The target is a DUF5659 domain-containing protein from Blautia, possibly just one domain of it. The site is mostly helical, mixing aromatic, aliphatic and charged side chains, with a short stretch of loop.

Target sequence: MQKKFQKAGLIKMNDLKLNKELYKYEDIILVTKVFSHLALIEVEEDNNYWKCRFKNCRYNTEQTELEFENYLIDYINSKGRKNDHL

The binder is a 120-residue nanobody, with binding loops CDR1, CDR2 and CDR3.

Starting sequence: QVQLQESGGGLVQPGGSLRLSCTASESLFFILIMGWYRQISGKERELVARIFDYDDETDYSDSVKGRFTITRDNTKNTVYLQMNSLKRGDTAVYYCNARVFGRARSQDIWGQGTQVTVSS

This is the structural model for those sequences.
């Protein structure tokens, strides 16, 4: 009884799912480096998504995921803005 | 305690140059993005230039591309804005900004602002 439930009762980690059509792996990996002081971020490939698992978050996990995605969006937009000017 | 310390503003003639600097306090933790915004009288505050952590990716407004350059020092606590070929339309209050994450939330930290006046 106790052995069965110890793993299930511990910590549940949330995954951040990033649509492969919108996000490139290279950009995601770069941003994991930016956030390396805030969390251990493991990136896993799925059929349609890059799944980012946030471990050992220094602060609130959900807020860290939100800021990670916000940073990633800002970063991608900055690079696209350069390419829009000819 | 001053969280962002700005310097370098002033009065300059059209075609002249100025260099702004902004140093983040060591008490700021996890600075993600630093940059400069400006407020032209009667207008909303607008991005001028910003620099991202890690790879120093830069982002410039169209109005300053080719004339302004943002850089960061080796310690990553200080950013510079080199402003060349200044025009009367560059007259504004320039604010340093730092996007920081810590204590459970991200937030924007703003400097006090420094006046840049381009006038003959």
């Amino acid at each position: 009884m106790q052995k069965k439930f110890q793993k299930a009762g511990l910590i549940k980690m949330n995954d951040l799912k990033l649509n492969k059509e919108l996000y490139k792996y290279e950009d995601i990996i770069l941003v994991t480096k930016v956030f390396s002081h805030l969390a251990l971020i493991e990136v896993e490939e799925d059929n349609n998504y890059w799944k980012c698992r946030f471990k050992n978050c220094r602060y609130n996990t959900e807020q860290t995921e939100l800021e990670f995605e916000n940073y990633l969006i800002d970063y991608i937009n900055s690079k696209g803005r350069k390419n829009d000017h000819l | 305690q001053v969280q962002l310390q700005e310097s370098g503003g002033g009065l300059v003639q059209p075609g002249g140059s100025l260099r702004l600097s902004c140093t983040a306090s060591e008490s700021l933790f996890f600075i993600l993005i630093m940059g400069w915004y400006r407020q032209i009288s009667g207008k909303e505050r607008e991005l001028v230039a910003r620099i991202f952590d890690y790879d120093d990716e830069t982002d410039y407004s169209d109005s300053v591309k080719g004339r302004f350059t943002i850089t960061r020092d080796n310690t990553k606590n200080t950013v510079y804005l080199q402003m060349n070929s200044l025009k009367r339309g560059d007259t504004a209050v320039y604010y340093c900004n730092a996007r920081v994450f810590g204590r459970a939330r991200s937030q924007d930290i703003w400097g006090q602002g420094t006046q840049v006046t381009v006038s003959s």

All structures and binding outcomes here come from prediction, not measurement. Numbering runs sequentially along each chain, with no antibody scheme. Each candidate changes the binder and is compared with the running best, initially the starting design.

## Candidate 1

Problem: Binder Phe30 (CDR1) rests against target His37, Leu38, Arg58 and Tyr59, Ile33 against target Tyr71, and Arg99 (CDR3) pairs with target Glu67. Would changing Phe30 to Tyr, Ile33 to Arg and Arg99 to Asn make predicted binding worse or better?

Solution: Far worse. No reliable pose emerges. Making hydrophobic contacts more polar and removing a salt bridge could each contribute.

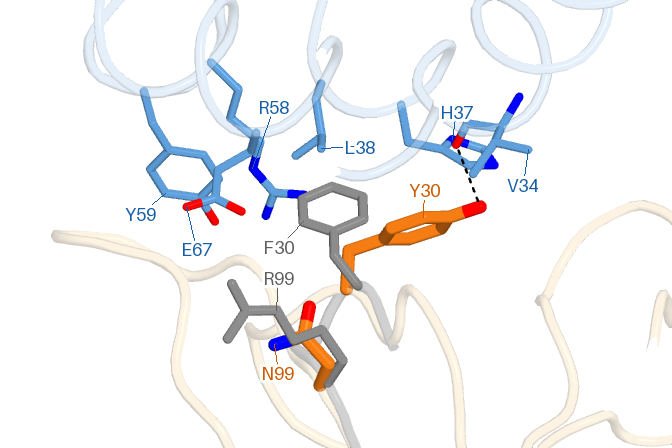
Phe30 to Tyr and Arg99 to Asn near target His37, Leu38, Tyr59 and Glu67, with old side chains gray, new ones orange and target residues blue. Throughout, dashed lines are the polar contacts of just the one model drawn; the text counts only contacts that most of the models share.

## Candidate 2

Problem: Binder Phe29 grazes target Tyr59, while Phe52 (CDR2) lies against target Tyr71, Asp74, Tyr75 and Ser78. Good or bad for predicted binding: Phe29 to Tyr with Phe52 to Val?

Solution: Very bad. The complex cannot be confidently modelled. Valine may be too small to replace the ring, though neither change is isolated.

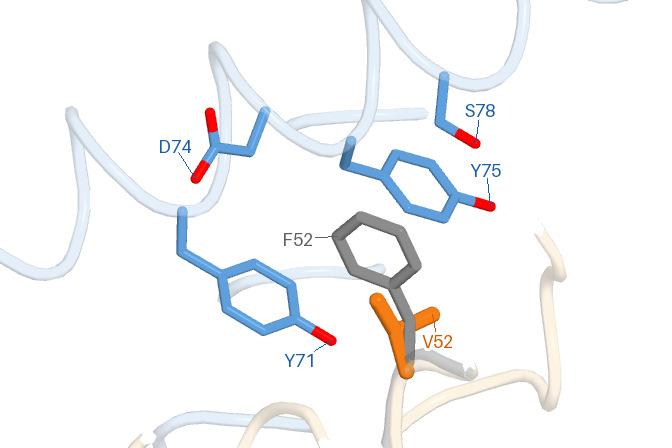
Phe52 to Val, overlaid on the earlier pose, with target Tyr71, Asp74, Tyr75 and Ser78.

## Candidate 3

Problem: Binder Tyr54 (CDR2) contacts target Leu30 and Lys33. How would you characterise the predicted outcome of Tyr54 to Phe?

Solution: Greatly impaired binding, with no dependable pose. Only a hydroxyl is removed, and the contacts do not explain the effect.

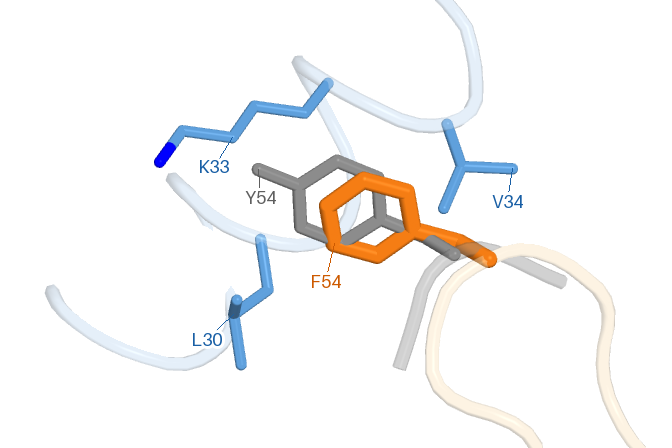
Tyr54 to Phe beside target Leu30, Lys33 and Val34.

## Candidate 4

Problem: Binder Tyr54 still meets target Leu30 and Lys33. Hypothetically, would Tyr54 to Ala make the modelled binding worse or better?

Solution: Better, and this becomes the running best. Ala54 nestles against target Leu30, Tyr71 and Tyr75, and the backbones of binder Ala54 and Leu32 gain hydrogen bonds to Tyr71. Binder Glu57 gains target Ser78, while Asp55 loses Tyr75. A small side chain probably lets the loop settle closer.

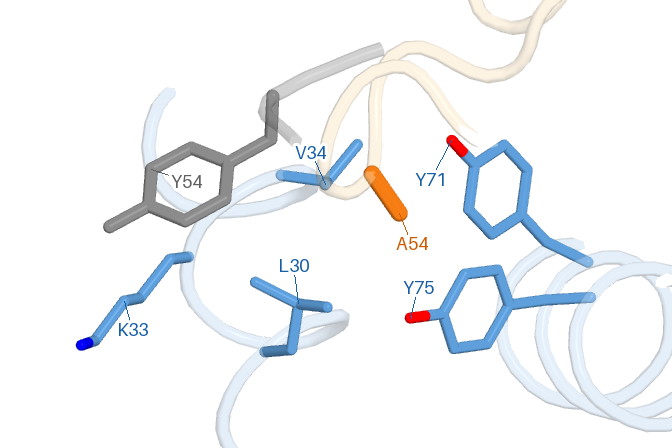
Tyr54 to Ala among target Leu30, Tyr71 and Tyr75.

## Candidate 5

Problem: Binder Ala54 holds those new contacts, Arg99 pairs with target Glu67 and Asp74, and Ala104 brushes target Tyr59 and Gln63. Are Ala54 to Gly, Arg99 to Ala and Ala104 to Ile good or bad for predicted binding?

Solution: Very bad. The pose becomes uncertain. The lost methyl, lost charge and added bulk are all plausible causes.

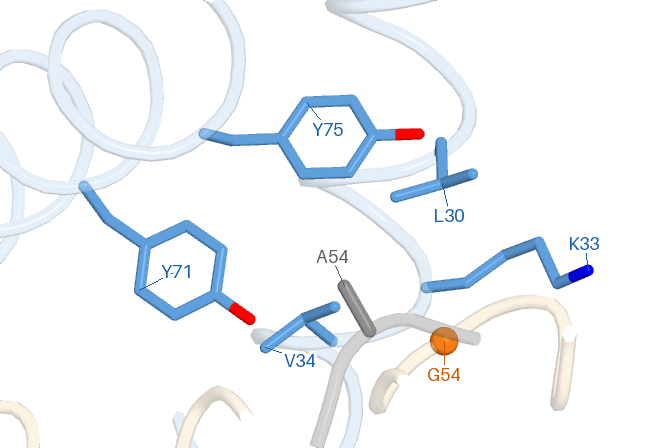
Ala54 to Gly near target Leu30, Tyr71 and Tyr75.

## Candidate 6

Problem: In CDR2, binder Arg50 pairs with target Asp74 but lies near the like-charged Arg81. Binder Asp59 pairs with that arginine and touches target Ser78. What outcome is predicted for Arg50 to His with Asp59 to Ser?

Solution: Impaired binding. His50 finds no steady partner and Ser59 only skims target Ser78. Losing both salt bridges likely outweighs any relief from repulsion.

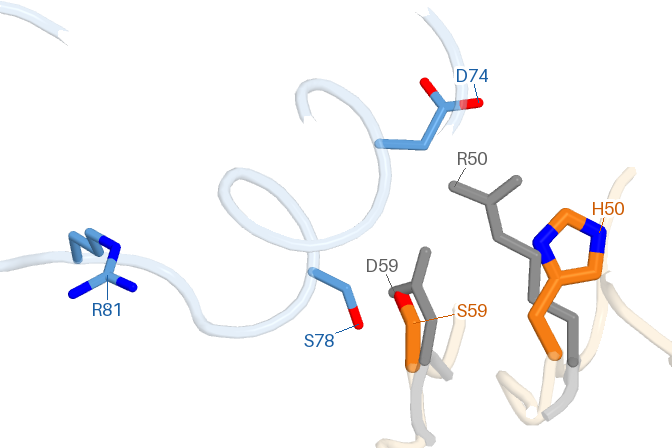
Asp59 to Ser and Arg50 to His opposite target Asp74, Ser78 and Arg81.

## Candidate 7

Problem: Binder Phe52 covers target Tyr71, Asp74, Tyr75 and Ser78. Would Phe52 to Tyr make predicted binding worse or better?

Solution: Far worse. Tyr52 keeps those neighbours and hydrogen-bonds to the backbone of target Asp74, but binder Arg99 loses its salt bridge to that residue. The hydroxyl may disturb a closely fitted patch.

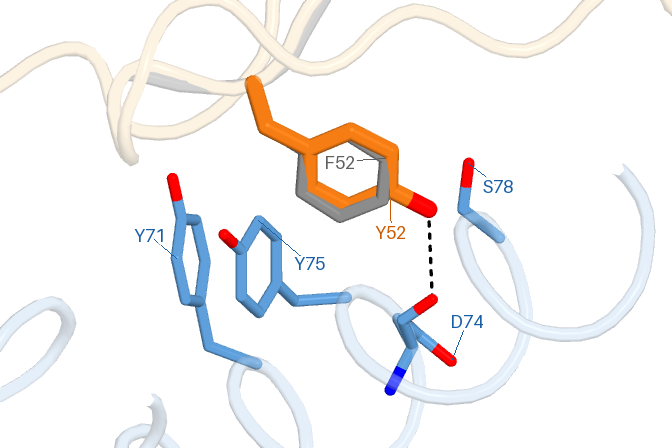
Phe52 to Tyr against target Tyr71, Asp74, Tyr75 and Ser78.

## Candidate 8

Problem: Binder Phe52 occupies that same patch, and Gly102 (CDR3) lightly touches target Tyr59. Good or bad for predicted binding: Phe52 to Pro with Gly102 to Leu?

Solution: Very bad. No convincing pose results. Proline removes the aromatic surface and constrains the backbone, while leucine might crowd CDR3.

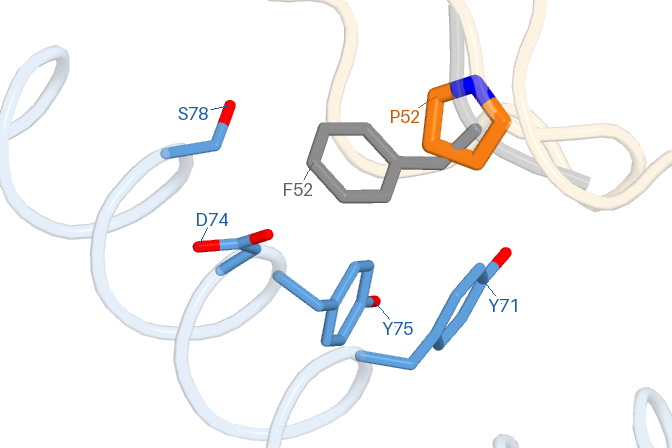
Phe52 to Pro, overlaid on the earlier pose, with target Tyr71, Asp74 and Tyr75.

## Candidate 9

Problem: Binder Asp59 pairs with target Arg81, Phe101 (CDR3) sits among target Leu38, Tyr59, Gln63, Thr64 and Glu67, and Ala104 makes only glancing contact. How would you characterise the predicted outcome of Asp59 to Asn, Phe101 to Arg and Ala104 to Asp?

Solution: Impaired binding, in a different pose. Arg101 meets target Asn70 and Tyr71 and pairs with Asp74, while binder Asn59 and Asp104 lack stable contacts. The new salt bridge apparently cannot replace what is lost.

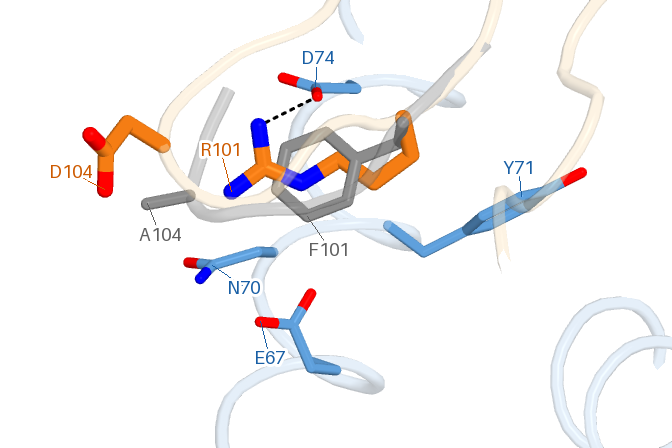
Phe101 to Arg and Ala104 to Asp, with the old binder overlaid on the new pose, near target Asn70, Tyr71 and Asp74.

## Candidate 10

Problem: Binder Arg50 and Phe52 both meet target Asp74, while Glu57 (CDR2) lies along target Tyr75, Ser78 and Lys79 and pairs with Lys82. Would Arg50 to Lys, Phe52 to Tyr and Glu57 to Thr make predicted binding worse or better?

Solution: Far worse. Lys50 keeps the salt bridge and Tyr52 adds hydrogen bonds to target Asp74, but Thr57 reaches only target Tyr75. Binder Leu32 loses its bond to target Tyr71. Tyr52 is a suspect, given its result alone.

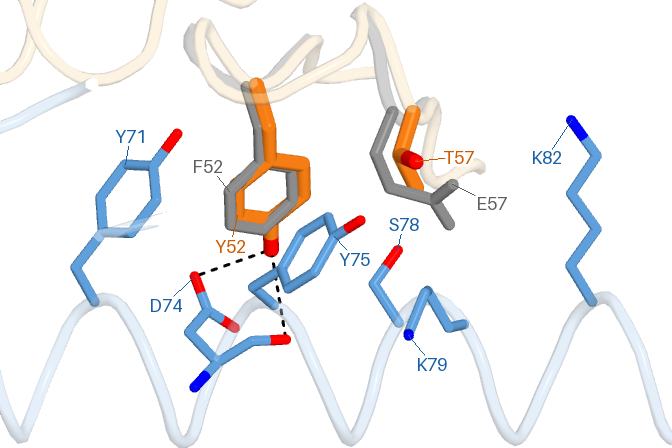
Phe52 to Tyr and Glu57 to Thr along target Asp74, Tyr75, Lys79 and Lys82.

## Candidate 11

Problem: Binder Arg50 pairs with target Asp74, Phe52 covers the neighbouring tyrosines, and Gly102 grazes target Tyr59. Are Arg50 to Ser, Phe52 to Val and Gly102 to Pro good or bad for predicted binding?

Solution: Very bad. The binder cannot be placed with confidence. Losing a salt bridge and a ring may be responsible, as may a stiffer CDR3.

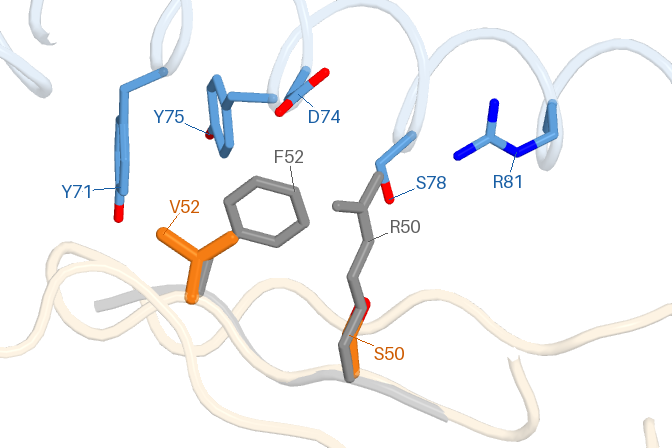
Phe52 to Val and Arg50 to Ser, overlaid on the earlier pose, with target Tyr71, Asp74 and Tyr75.

## Candidate 12

Problem: In CDR3, binder Arg103 and Ala104 skim target Tyr59, while Ser106 hydrogen-bonds to target Glu67. What outcome is predicted for Arg103 to Gly, Ala104 to Gly and Ser106 to Arg?

Solution: Improved binding, and all three changes join the running best. The glycines remain marginal contacts, and Arg106 leans on target Glu67 without the hydrogen bond. Flexibility or charge attraction might help, but the contacts offer no clear explanation.

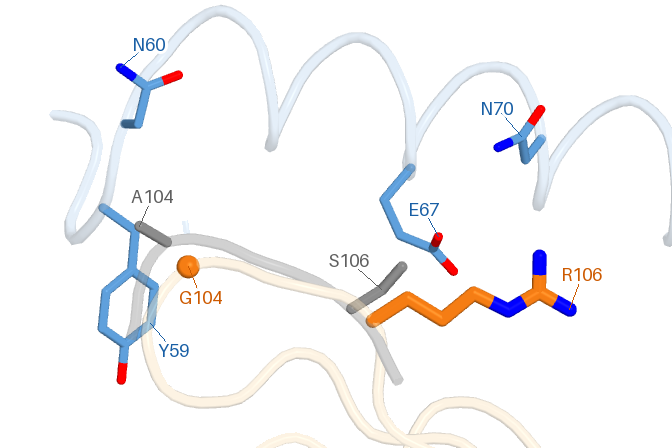
Ser106 to Arg and Ala104 to Gly near target Tyr59 and Glu67.

## Candidate 13

Problem: Binder Ala54 tucks against target Leu30, Tyr71 and Tyr75, and Phe101 spans the patch from target Leu38 to Glu67. Would Ala54 to Tyr with Phe101 to Leu make predicted binding worse or better?

Solution: Far worse. No trustworthy pose appears. Restoring tyrosine undoes an earlier gain, and leucine may fill the Phe101 patch poorly.

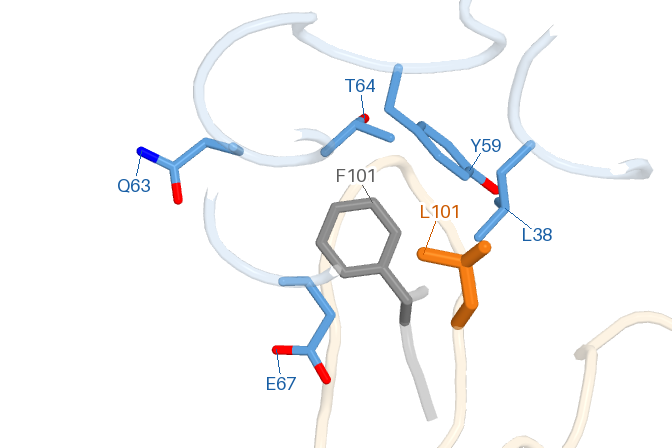
Phe101 to Leu, overlaid on the earlier pose, with target Leu38, Tyr59, Thr64 and Glu67.

## Candidate 14

Problem: Binder Asp53 (CDR2) touches target Val34 and bonds through its backbone to Tyr71. Binder Glu57 lies along target Tyr75, Ser78 and Lys79, pairing with Lys82. Good or bad for predicted binding: Asp53 to Val with Glu57 to Leu?

Solution: Good, and both changes are carried forward. Val53 keeps the backbone bond, and Leu57 keeps the packing without the salt bridge. Binder Arg50 engages target Asp74 and Ser78, and binder Asp55 bonds to Tyr75 again, though Thr58 loses its backbone bonds to the target. Shedding two charges may make this surface easier to bury.

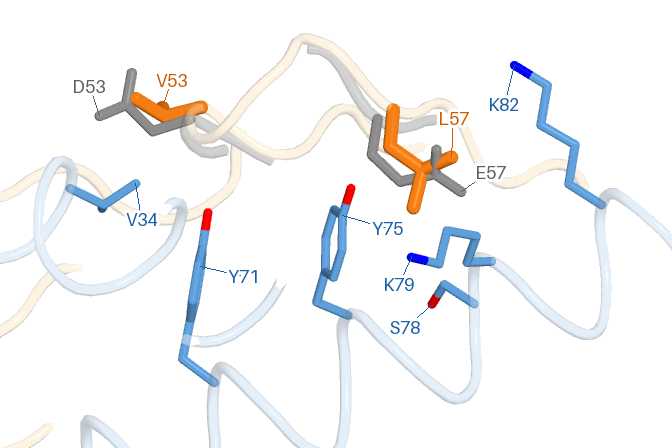
Glu57 to Leu and Asp53 to Val beside target Val34, Tyr71, Tyr75 and Lys79.

## Candidate 15

Problem: Binder Phe29 has no steady partner, Leu32 (CDR1) fits against target Phe35, Glu67 and Tyr71, and Arg106 rests on Glu67. How would you characterise the predicted outcome of Phe29 to Leu, Leu32 to Ile and Arg106 to Asp?

Solution: Impaired binding. Ile32 keeps target Tyr71 but trades Phe35 and Glu67 for Val34. Binder Leu29 and Asp106 make no lasting contact. Altered shape at 32 or repulsion between Asp106 and target Glu67 could be responsible.

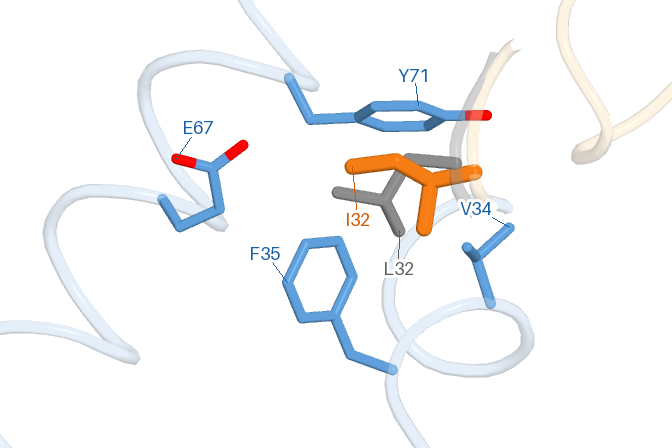
Leu32 to Ile among target Val34, Phe35, Glu67 and Tyr71.

## Candidate 16

Problem: Binder Phe29 remains unengaged, Leu57 lines target Tyr75, Ser78 and Lys79, and Arg99 pairs with target Asp74. Would Phe29 to His, Leu57 to Asn and Arg99 to Asn make predicted binding worse or better?

Solution: Worse. His29 hydrogen-bonds to target His37, and Asn57 to target Ser78 and Lys82. Asn99 disengages, binder Arg106 takes over target Asp74, and binder Val53 loses its bond to Tyr71. The added polar contacts seem insufficient compensation.

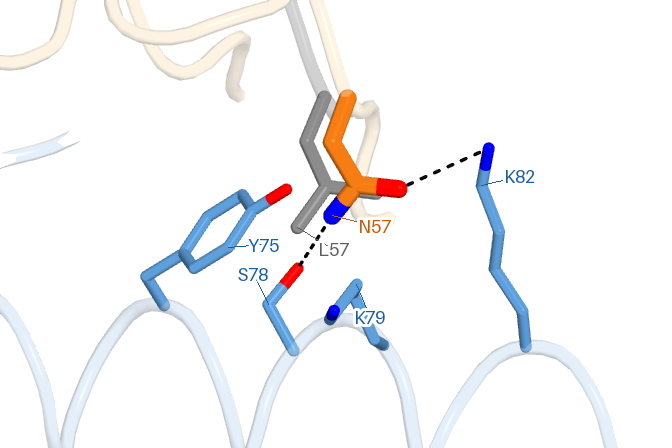
Leu57 to Asn along target Tyr75, Ser78, Lys79 and Lys82.

## Candidate 17

Problem: Binder Asp55 (CDR2) touches target Leu30 and hydrogen-bonds to Tyr75. Is Asp55 to Tyr good or bad for predicted binding?

Solution: Very bad. Tyr55 leaves target Tyr75, bonding to the Leu30 backbone and touching Val34. Binder Phe30 loses target Leu38 and Arg58, and binder Leu32 loses Glu67. The larger ring probably shifts the binder and loosens CDR1.

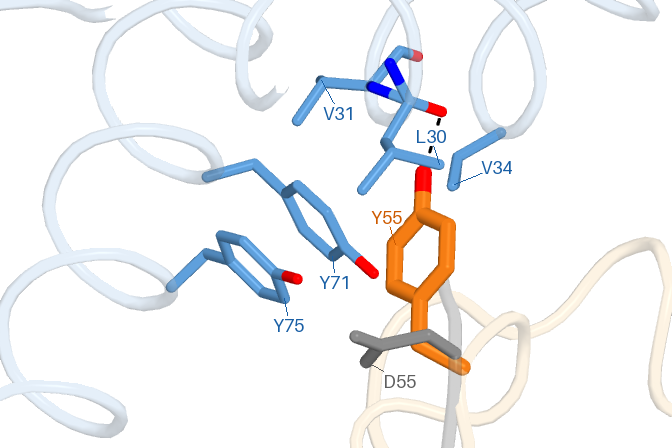
Asp55 to Tyr near target Leu30, Val34 and Tyr75.

## The overall best

Candidate 14 is the overall best, predicted to bind far better than the start, with a confidently modelled interface. It carries Asp53 to Val, Tyr54 to Ala, Glu57 to Leu, Arg103 to Gly, Ala104 to Gly and Ser106 to Arg.

Final sequence: QVQLQESGGGLVQPGGSLRLSCTASESLFFILIMGWYRQISGKERELVARIFVADDLTDYSDSVKGRFTITRDNTKNTVYLQMNSLKRGDTAVYYCNARVFGGGRRQDIWGQGTQVTVSS

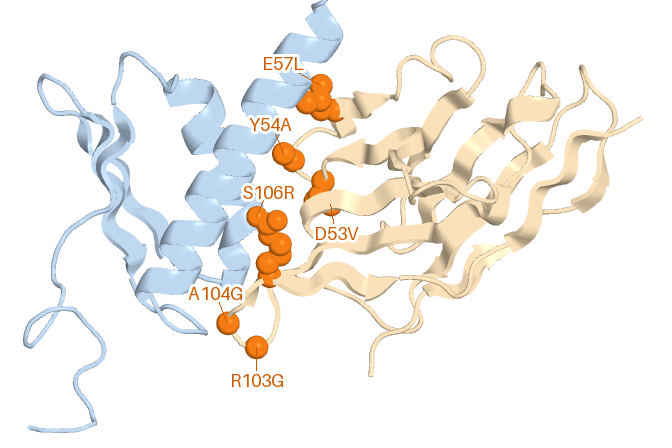
The final complex, with the target pale blue, the binder pale orange and side chains that differ from the start as orange spheres.

## What this target wants

The predictions favor close packing around target Tyr71 and Tyr75, with Phe at binder position 52, a small Ala at 54 and Asp at 55. The backbones of binder Leu32, Val53 and Ala54 hydrogen-bond to Tyr71. Binder Phe30 and Phe101 cover the patch around target Leu38 and Tyr59.

They also favor binder Arg50 and Arg99 facing target Asp74, and binder Asp59 facing target Arg81. Hydrophobic Val53 and Leu57 are favored as a pair, and Gly103, Gly104 and Arg106 as a group. Support for these choices comes from combined changes.

The clearest things to avoid are Tyr at binder position 52 or 55 and an aromatic ring at 54. In these models, an extra hydrogen bond does not by itself make up for disturbed packing or a lost salt bridge.